User: A loop proline on epoxyqueuosine reductase lies against two phenylalanines of my nanobody. What else is at that site?

Target: MNLENQIKEFATVNGFQLFGVAGISDLEEVEFPEGRGLEKPSEFMKRAGIEDAKSIIILGMVIWDEGMNMAINAVGGDFSGGGSEYYNLYYEAIETRGWRVGDLIFRELGFKTVPSPTIHLKVAAHLAGLGFIGHNTQVITPEYGPRVRWIALFTTAPLEKGTPFTRDLCAEQPLCKDGSLCVKKCPYRAIIPGPSQGVEPGKKVIYDKCVVAHEFDPVADEKWQKYIRQITERGFMECTICNLSCPYGNIVDEKIAPAKRGQ

Starting nanobody: EVQLVESGGGLVQPGGSLRLSCAASGGIFSTSIMGWFRQAPGKEREFVAAIFVLFDETAYADSVKGRFTISADNSKNTAYLQMNSLKPEDTAVYYCAKGPFTPFADWGQGTLVTVSS

A model of the two together, with the target as the first chain:
Amino acid sequence: MNLENQIKEFATVNGFQLFGVAGISDLEEVEFPEGRGLEKPSEFMKRAGIEDAKSIIILGMVIWDEGMNMAINAVGGDFSGGGSEYYNLYYEAIETRGWRVGDLIFRELGFKTVPSPTIHLKVAAHLAGLGFIGHNTQVITPEYGPRVRWIALFTTAPLEKGTPFTRDLCAEQPLCKDGSLCVKKCPYRAIIPGPSQGVEPGKKVIYDKCVVAHEFDPVADEKWQKYIRQITERGFMECTICNLSCPYGNIVDEKIAPAKRGQ
Amino acid sequence: EVQLVESGGGLVQPGGSLRLSCAASGGIFSTSIMGWFRQAPGKEREFVAAIFVLFDETAYADSVKGRFTISADNSKNTAYLQMNSLKPEDTAVYYCAKGPFTPFADWGQGTLVTVSS
């Protein structure tokens, strides 16, 4: 089994459905949004002590809204007590699984590997050929649509980089011909129509209107409670409409579809 | 396992109408994308219409817009294609498909529609 396939196997057994390789210099050349806590690859490599990294591995974890809905509803508590708690569950899972993959690459293959949540993950996924940055600012994958979250691994493993994803999935979509559904269905009118690739997130999503992009505590302040979306009889979370309305990868596993009441 | 069963095809004169049905079993219908495609003899399969059931959002190929209407009935897990003002060039085997879109994951066996004098 070649090096790439061995690493893909580590990723698969650790709960990642997507794997790609981005070029360090390709991502270094991308203009990053100022003030978002994003690091260029060179900045991360210096800070993390991995300046001899040769490759950026991009791993994609498919997010099942129904699974989280069932967990929130079963506990009966307010896990959406701010979007931040629900948000943290995704990142804790991705980071833990990413660290496990990195450990396996080091222990089994001998290559230094450091996970990074701080580079521009969406652009890295696009450069790796994994998807198109759609009008909703998510990476739209052919297999799973926008229901993927990403982590990068910087590694000294010499891997062949992918090529940027070339299809414009939003332009190809008949259901979005007369305006993207993510734009039309946003209850807050927070998404500016048109392409997102190469556009800063703040210039594509109106942060004052989008509850997910506006980092506030909707439970602690009554004026923000109208932005919390009830997803089940007993459960609340941040808005997911721009992911749900995307025609691509709308349901990966039919038995984990969104709860009917929590639309 | 998702199964799709088309019905309603047949022989019809130009200017006539037919309604195709696609009964879906397995999986969740209400959040799905249902599509209709057709394949004429010696031609490649082409897109006809799609419906995002949850949002009741529809799309049509230019060649059928205004003549065909796609719809869905959640209570019956069934998608429909109402075909009006039929032309000889509409003659094809019509296939139902269920999302995700591009490629659709599940396909029916097809139903033949023949439009001739």
């Amino acid at each position: 089994m070649n090096l790439e396939n061995q690493i893909k196997e580590f990723a698969t057994v650790n709960g990642f459905q997507l794997f790609g390789v981005a070029g360090i210099s390709d991502l270094e050349e991308v203009e990053f949004p100022e003030g978002r806590g994003l690091e260029k690859p060179s900045e991360f490599m210096k800070r993390a002590g991995i300046e001899d990294a040769k490759s950026i591995i991009i791993l994609g974890m498919v997010i099942w809204d129904e699974g989280m809905n069932m967990a929130i509803n079963a506990v009966g508590g307010d896990f959406s007590g701010g979007g931040s708690e629900y948000y943290n569950l995704y990142y804790e899972a991705i980071e833990t699984r990413g660290w496990r993959v990195g450990d396996l690459i080091f222990r089994e293959l001998g290559f230094k590997t450091v996970p990074s949540p701080t580079i521009h993950l969406k652009v890295a996924a696009h450069l790796a050929g994994l998807g198109f940055i759609g009008h909703n600012t998510q990476v739209i994958t052919p297999e799973y649509g926008p229901r993927v979250r990403w982590i990068a691994l910087f590694t000294t493993a010499p891997l062949e980089k992918g090529t940027p994803f070339t299809r414009d999935l939003c332009a190809e979509q008949p259901l979005c011909k007369d305006g993207s559904l993510c734009v039309k269905k946003c209850p807050y009118r927070a998404i500016i129509p048109g392409p997102s690739q190469g556009v800063e997130p703040g210039k594509k999503v109106i942060y004052d209107k989008c509850v997910v992009a506006h980092e506030f505590d909707p439970v602690a302040d009554e004026k923000w409670q109208k932005y919390i979306r009830q997803i089940t009889e007993r459960g609340f979370m941040e808005c997911t409409i721009c992911n749900l309305s995307c025609p691509y990868g709308n349901i990966v596993d039919e038995k984990i579809a969104p709860a009917k009441r929590g639309q | 396992e998702v199964q799709l069963v088309e019905s309603g095809g047949g022989l019809v004169q130009p200017g006539g109408s037919l309604r195709l049905s696609c009964a879906a079993s397995g999986g969740i219908f209400s959040t799905s994308i249902m599509g209709w495609f057709r394949q004429a003899p010696g031609k490649e399969r082409e897109f006809v219409a799609a419906i995002f059931v949850l949002f009741d959002e529809t799309a049509y190929a230019d060649s059928v817009k205004g003549r065909f209407t796609i719809s869905a009935d959640n209570s019956k897990n069934t998608a429909y294609l109402q075909m009006n003002s039929l032309k000889p060039e509409d003659t094809a085997v019509y296939y139902c498909a269920k999302g995700p879109f591009t490629p659709f994951a599940d396909w029916g066996q097809g139903t033949l529609v023949t439009v001739s004098s």

Reply: That is target P174, numbering each chain sequentially. Target L175, L244, P247 and I251 add nonpolar surface, while K177, K184, K185 and E254 bring charge. All structures and binding effects here are computed predictions, not laboratory measurements.

User: With I28M+A59S, would you expect a stronger or weaker binder?

Reply: Weaker, as predicted, so the start remains the parent, the design each round builds on. In CDR2, S59 adds a hydrogen bond to the target's P174 backbone. In CDR1, I28 rests against target E254, whereas M28 only grazes V252. That loss may outweigh the new bond.

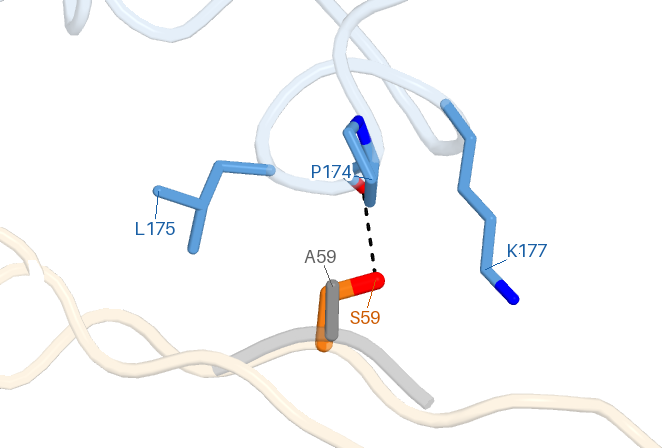
A59S near target P174, L175 and K177, with the old side chain gray, the new orange and target residues blue. Each close-up shows one of several predicted models, with close polar atoms joined by dashes; the description keeps to bonds found in a majority of the models.

User: Does F52H+F104L compromise binding relative to the parent?

Reply: No, it's a predicted improvement and becomes the parent. In CDR2, F52 lies against target S245 and P247; the smaller, polar H52 meets L181 and S245 and hydrogen-bonds to the L244 backbone. CDR3 position 104 makes no steady contact either way. The nanobody also shifts, and neither edit can take sole credit.

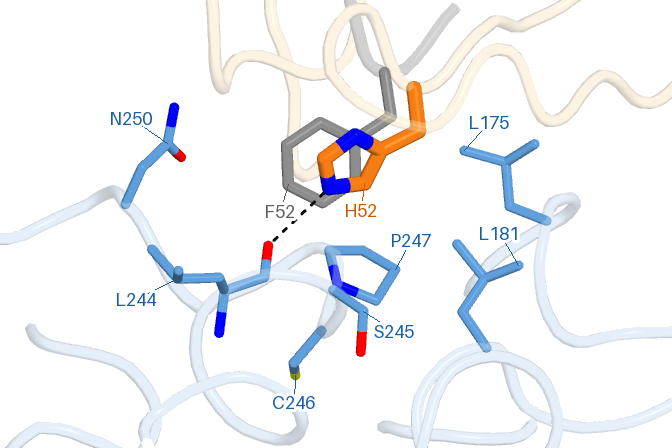
F52H among target L181, L244, S245 and P247.

User: What happens if we go with H52I+K98R?

Reply: Predicted binding gets far weaker, so the parent stays. Its H52 bonds to target L244, and its CDR3 K98 forms a salt bridge with target E254. The variant cannot be placed reliably, so contacts cannot explain the drop.

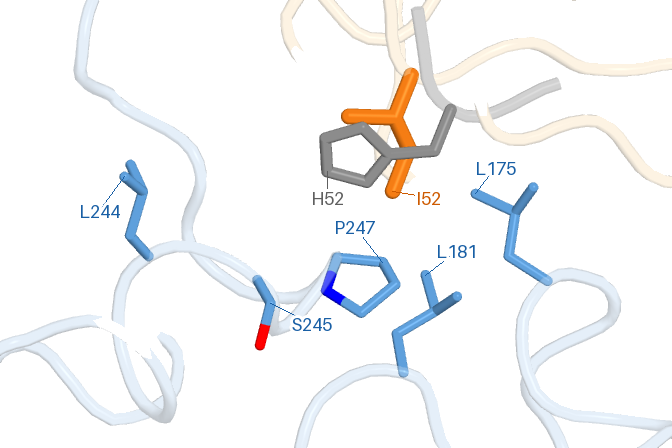
H52I with target L181, L244 and S245.

User: Does I33V+G99H improve binding?

Reply: Yes, in the prediction, and both carry forward. In CDR1, V33 keeps isoleucine's contacts with target L175 and P247. In CDR3, G99 has no steady partner, while H99 reaches target N250 and I251. Filling that space plausibly helps, though this round doesn't isolate it.

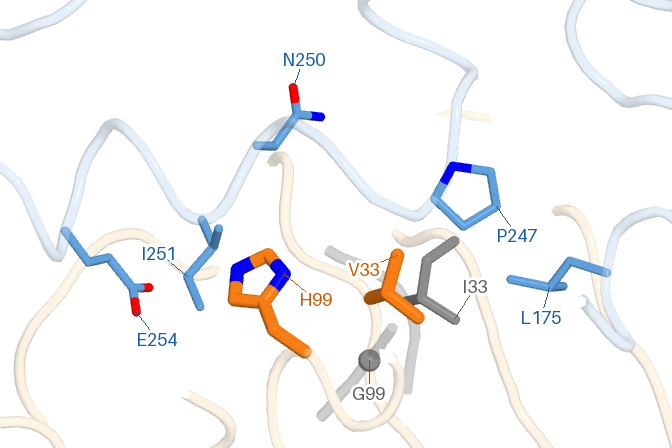
I33V+G99H with target L175, P247, N250 and I251.

User: Tag H52Y+H99N as better, worse or tie.

Reply: A predicted tie, leaving the parent in place. Y52 keeps the bond to target L244 and trades L181 contact for a hydrogen bond to N250. N99 covers target N250 and I251 as histidine does, so these polar replacements seem to do similar jobs.

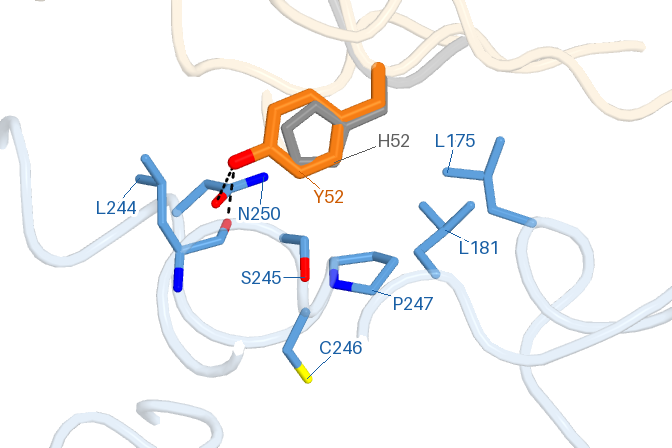
H52Y beside target L244, S245 and N250.

User: Does I28T+H52L tend to improve or spoil binding?

Reply: It's predicted to do neither, and the parent stands. T28 loses contact with target D253 but keeps the bond to E254, which uses the binder's backbone. L52 still touches target S245, without histidine's L181 contact or L244 bond.

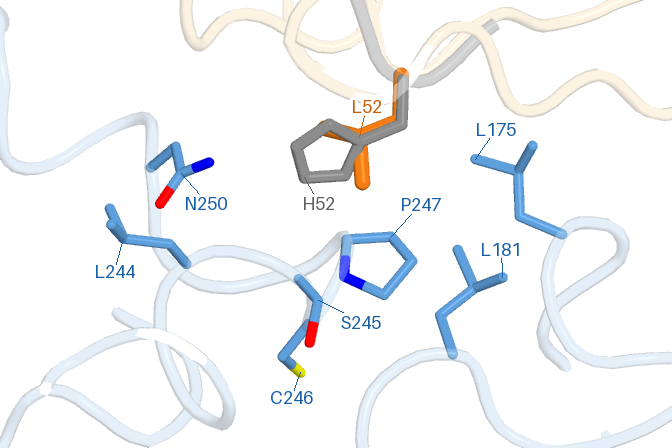
H52L near target L181, L244 and S245.

User: Would F55S make a stronger or weaker binder?

Reply: Weaker in the prediction, so it is dropped. In CDR2, F55 spans target K185, L244 and S245, while serine merely brushes L181 and K185. A small polar group probably cannot cover the leucine and the lysine's hydrocarbon stem.

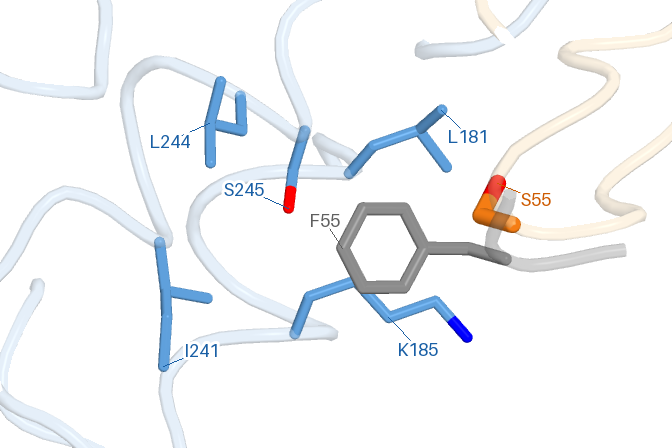
F55S with target L181, K185, L244 and S245.

User: Does V33F+H99Y compromise binding?

Reply: Yes, modelled binding suffers, and neither edit is kept. Both positions retain their partners, with F33 adding target Q173 and Y99 bonding to the N250 backbone. However, binder F101 leaves target Q173 and Y248, and binder D62 loses its salt bridge to target K177. The extra bulk may disturb contacts elsewhere.

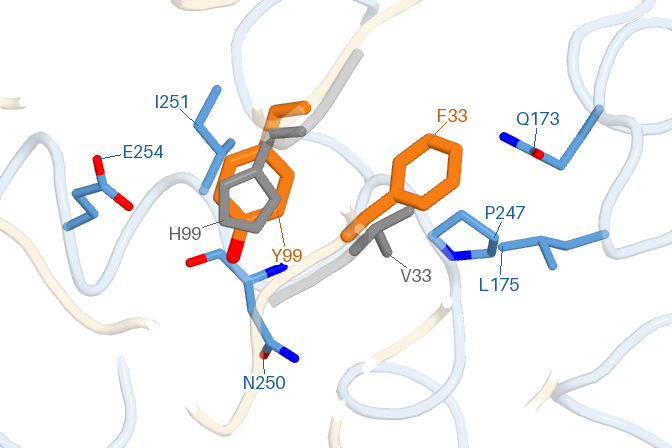
V33F+H99Y among target Q173, L175, P247, N250 and I251.

User: What happens with H52L alone?

Reply: Predicted binding is roughly unchanged, and the parent keeps histidine. Leucine again touches only target S245. Histidine's bond to target L244 therefore looks dispensable, and is a doubtful explanation for the earlier gain.

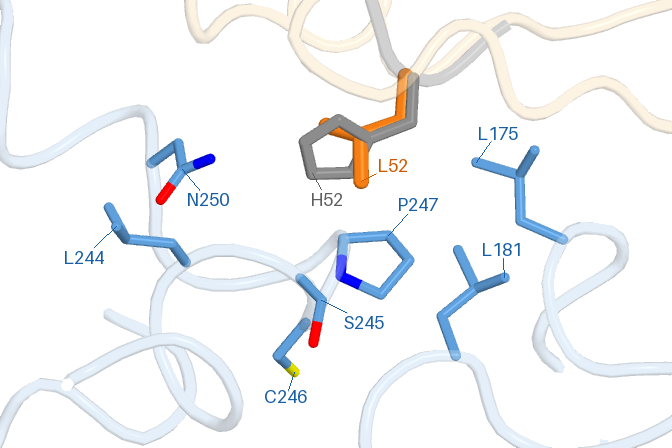
H52L beside target L181, L244 and S245.

User: Does K98Y improve binding?

Reply: No, it's computed to be roughly neutral, so K98 stays. Tyrosine gives up the salt bridge to target E254 and finds no steady partner. Binder H99 gains a bond to the target's G249 backbone, and binder D106 no longer sits near the like-charged E254, which may compensate.

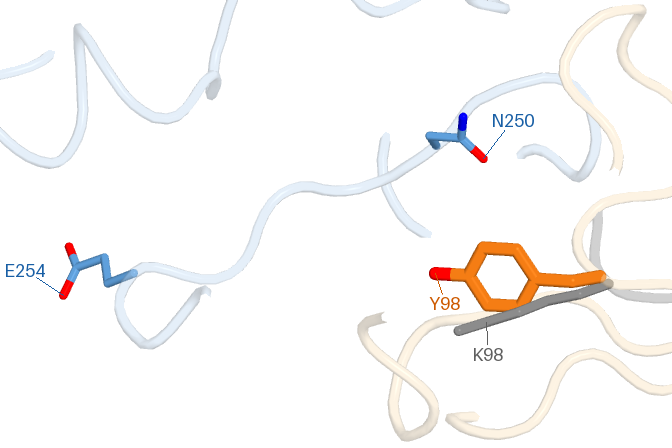
K98Y near target N250 and E254.

User: Is G27S+P103L better, worse or a tie?

Reply: A tie by prediction, so the parent is unchanged. CDR1 position 27 skims target E254 either way. In CDR3, L103 keeps proline's contacts with target P142 and E143 and adds a backbone-to-backbone bond with P142. Losses elsewhere, including binder F55 against target L244, may offset that.

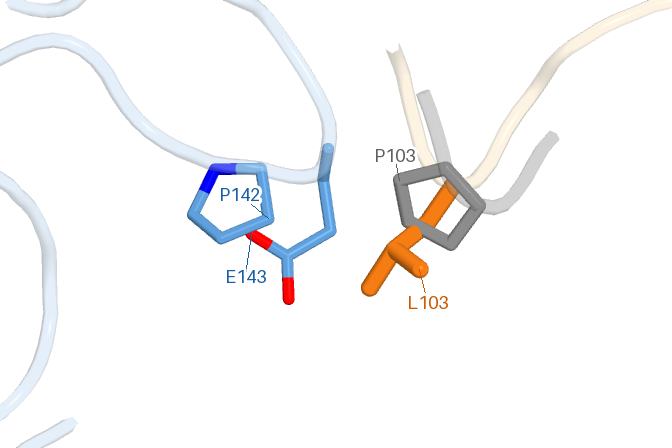
P103L beside target P142 and E143.

User: Would F55L+F101Y tend to improve or spoil binding?

Reply: Neither, the predictions suggest, and the parent stays. L55 holds target K185 and S245 but loses L244. In CDR3, Y101 holds target P174 but loses Q173 and Y248. Compared with serine, leucine's tolerance suggests position 55 needs nonpolar bulk more than a ring, though new hydrogen bonds from binder H52 and H99 could mask a cost.

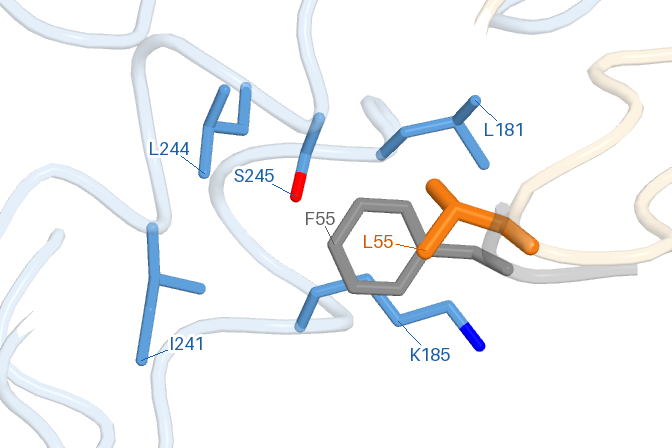
F55L with target K185, L244 and S245.

User: Would you call A59Y+T102I stronger or weaker?

Reply: Weaker as modelled, so it is set aside. Y59 adds target K177 to alanine's P174 and L175 contacts, and CDR3's I102 adds target Y248 to I251. Binder D62 loses its salt bridge with K177, perhaps because tyrosine intrudes, but either edit could be responsible.

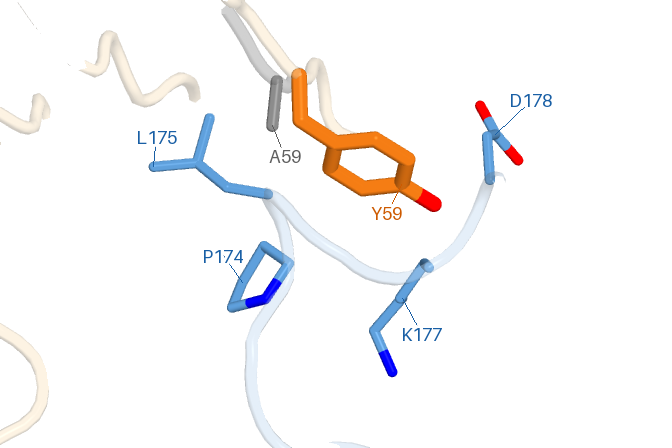
A59Y near target P174, L175 and K177.

User: Does A105G compromise binding?

Reply: No, it's a predicted improvement and gives a new parent. This CDR3 position hardly reaches target I251 before or after. Nearby, binder T102 gains hydrogen bonds to the target's P142 and E143 backbones, and binder L104 meets E143, though binder P103 leaves P142. Glycine's flexibility may let the loop settle more favorably.

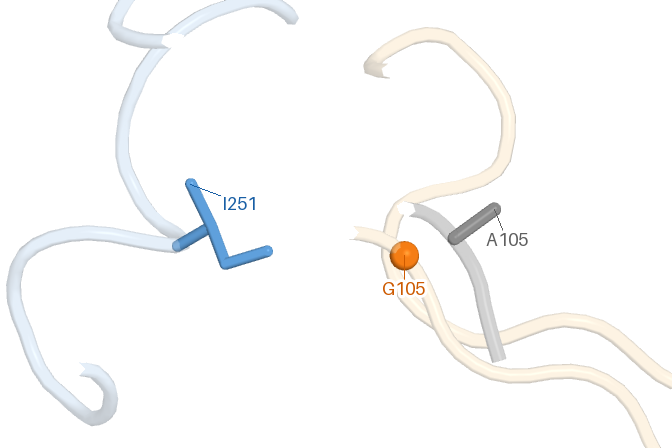
A105G beside target I251.

User: What happens if we go with E57D+F101H?

Reply: Predicted binding gets weaker, so the parent holds. In CDR2, E57 forms salt bridges with target K184 and K185; the shorter aspartate bridges only to K185. H101 keeps target Q173, P174 and Y248, but is more polar. Binder T31, L54 and F55 also lose target L244. Reduced reach is a plausible cause, though not isolated.

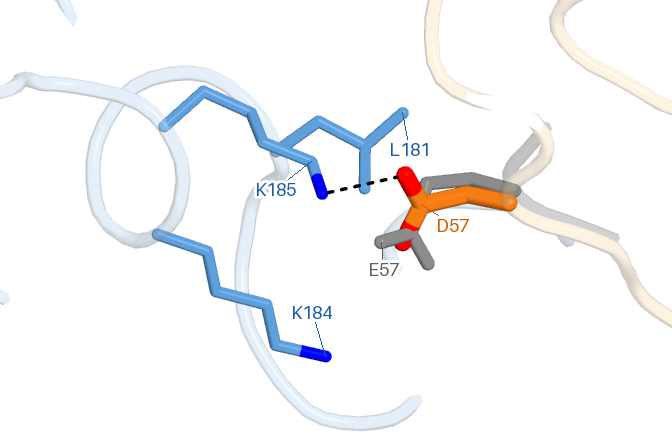
E57D with target L181, K184 and K185.

User: Which design comes out best overall?

Reply: The one carrying I33V+F52H+G99H+F104L+A105G, predicted to bind far better than the start, with a confidently modelled interface.

Its sequence: EVQLVESGGGLVQPGGSLRLSCAASGGIFSTSVMGWFRQAPGKEREFVAAIHVLFDETAYADSVKGRFTISADNSKNTAYLQMNSLKPEDTAVYYCAKHPFTPLGDWGQGTLVTVSS

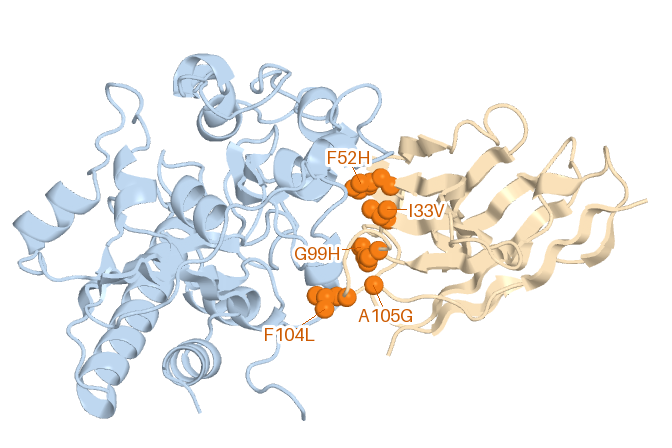
The whole final complex, with the target pale blue, the binder pale orange and side chains that differ from the start as orange spheres.

User: What does this target want from a binder?

Reply: The predictions favor nonpolar bulk at binder 55 against target K185 and L244, and acidic side chains facing the target's lysines: a long E57 for K184 and K185, and D62 for K177. Binder F47, F101 and a small A59 surround target P174. Compact V33 meets target P247, and a medium polar residue at binder 99 covers target N250 and I251. Binder 52 accepts histidine or leucine, and apparently tyrosine. Glycine at 105 seems to help T102 and L104 engage the target loop around E143.

They disfavor serine at 55. With less certainty, because the edits come in pairs, they also argue against large aromatics at 33 and 59, a shortened acid at 57, and methionine at 28 with serine at 59. The H52I+K98R combination fares especially poorly. Added contacts at an edited position need weighing against what the rest of the interface loses.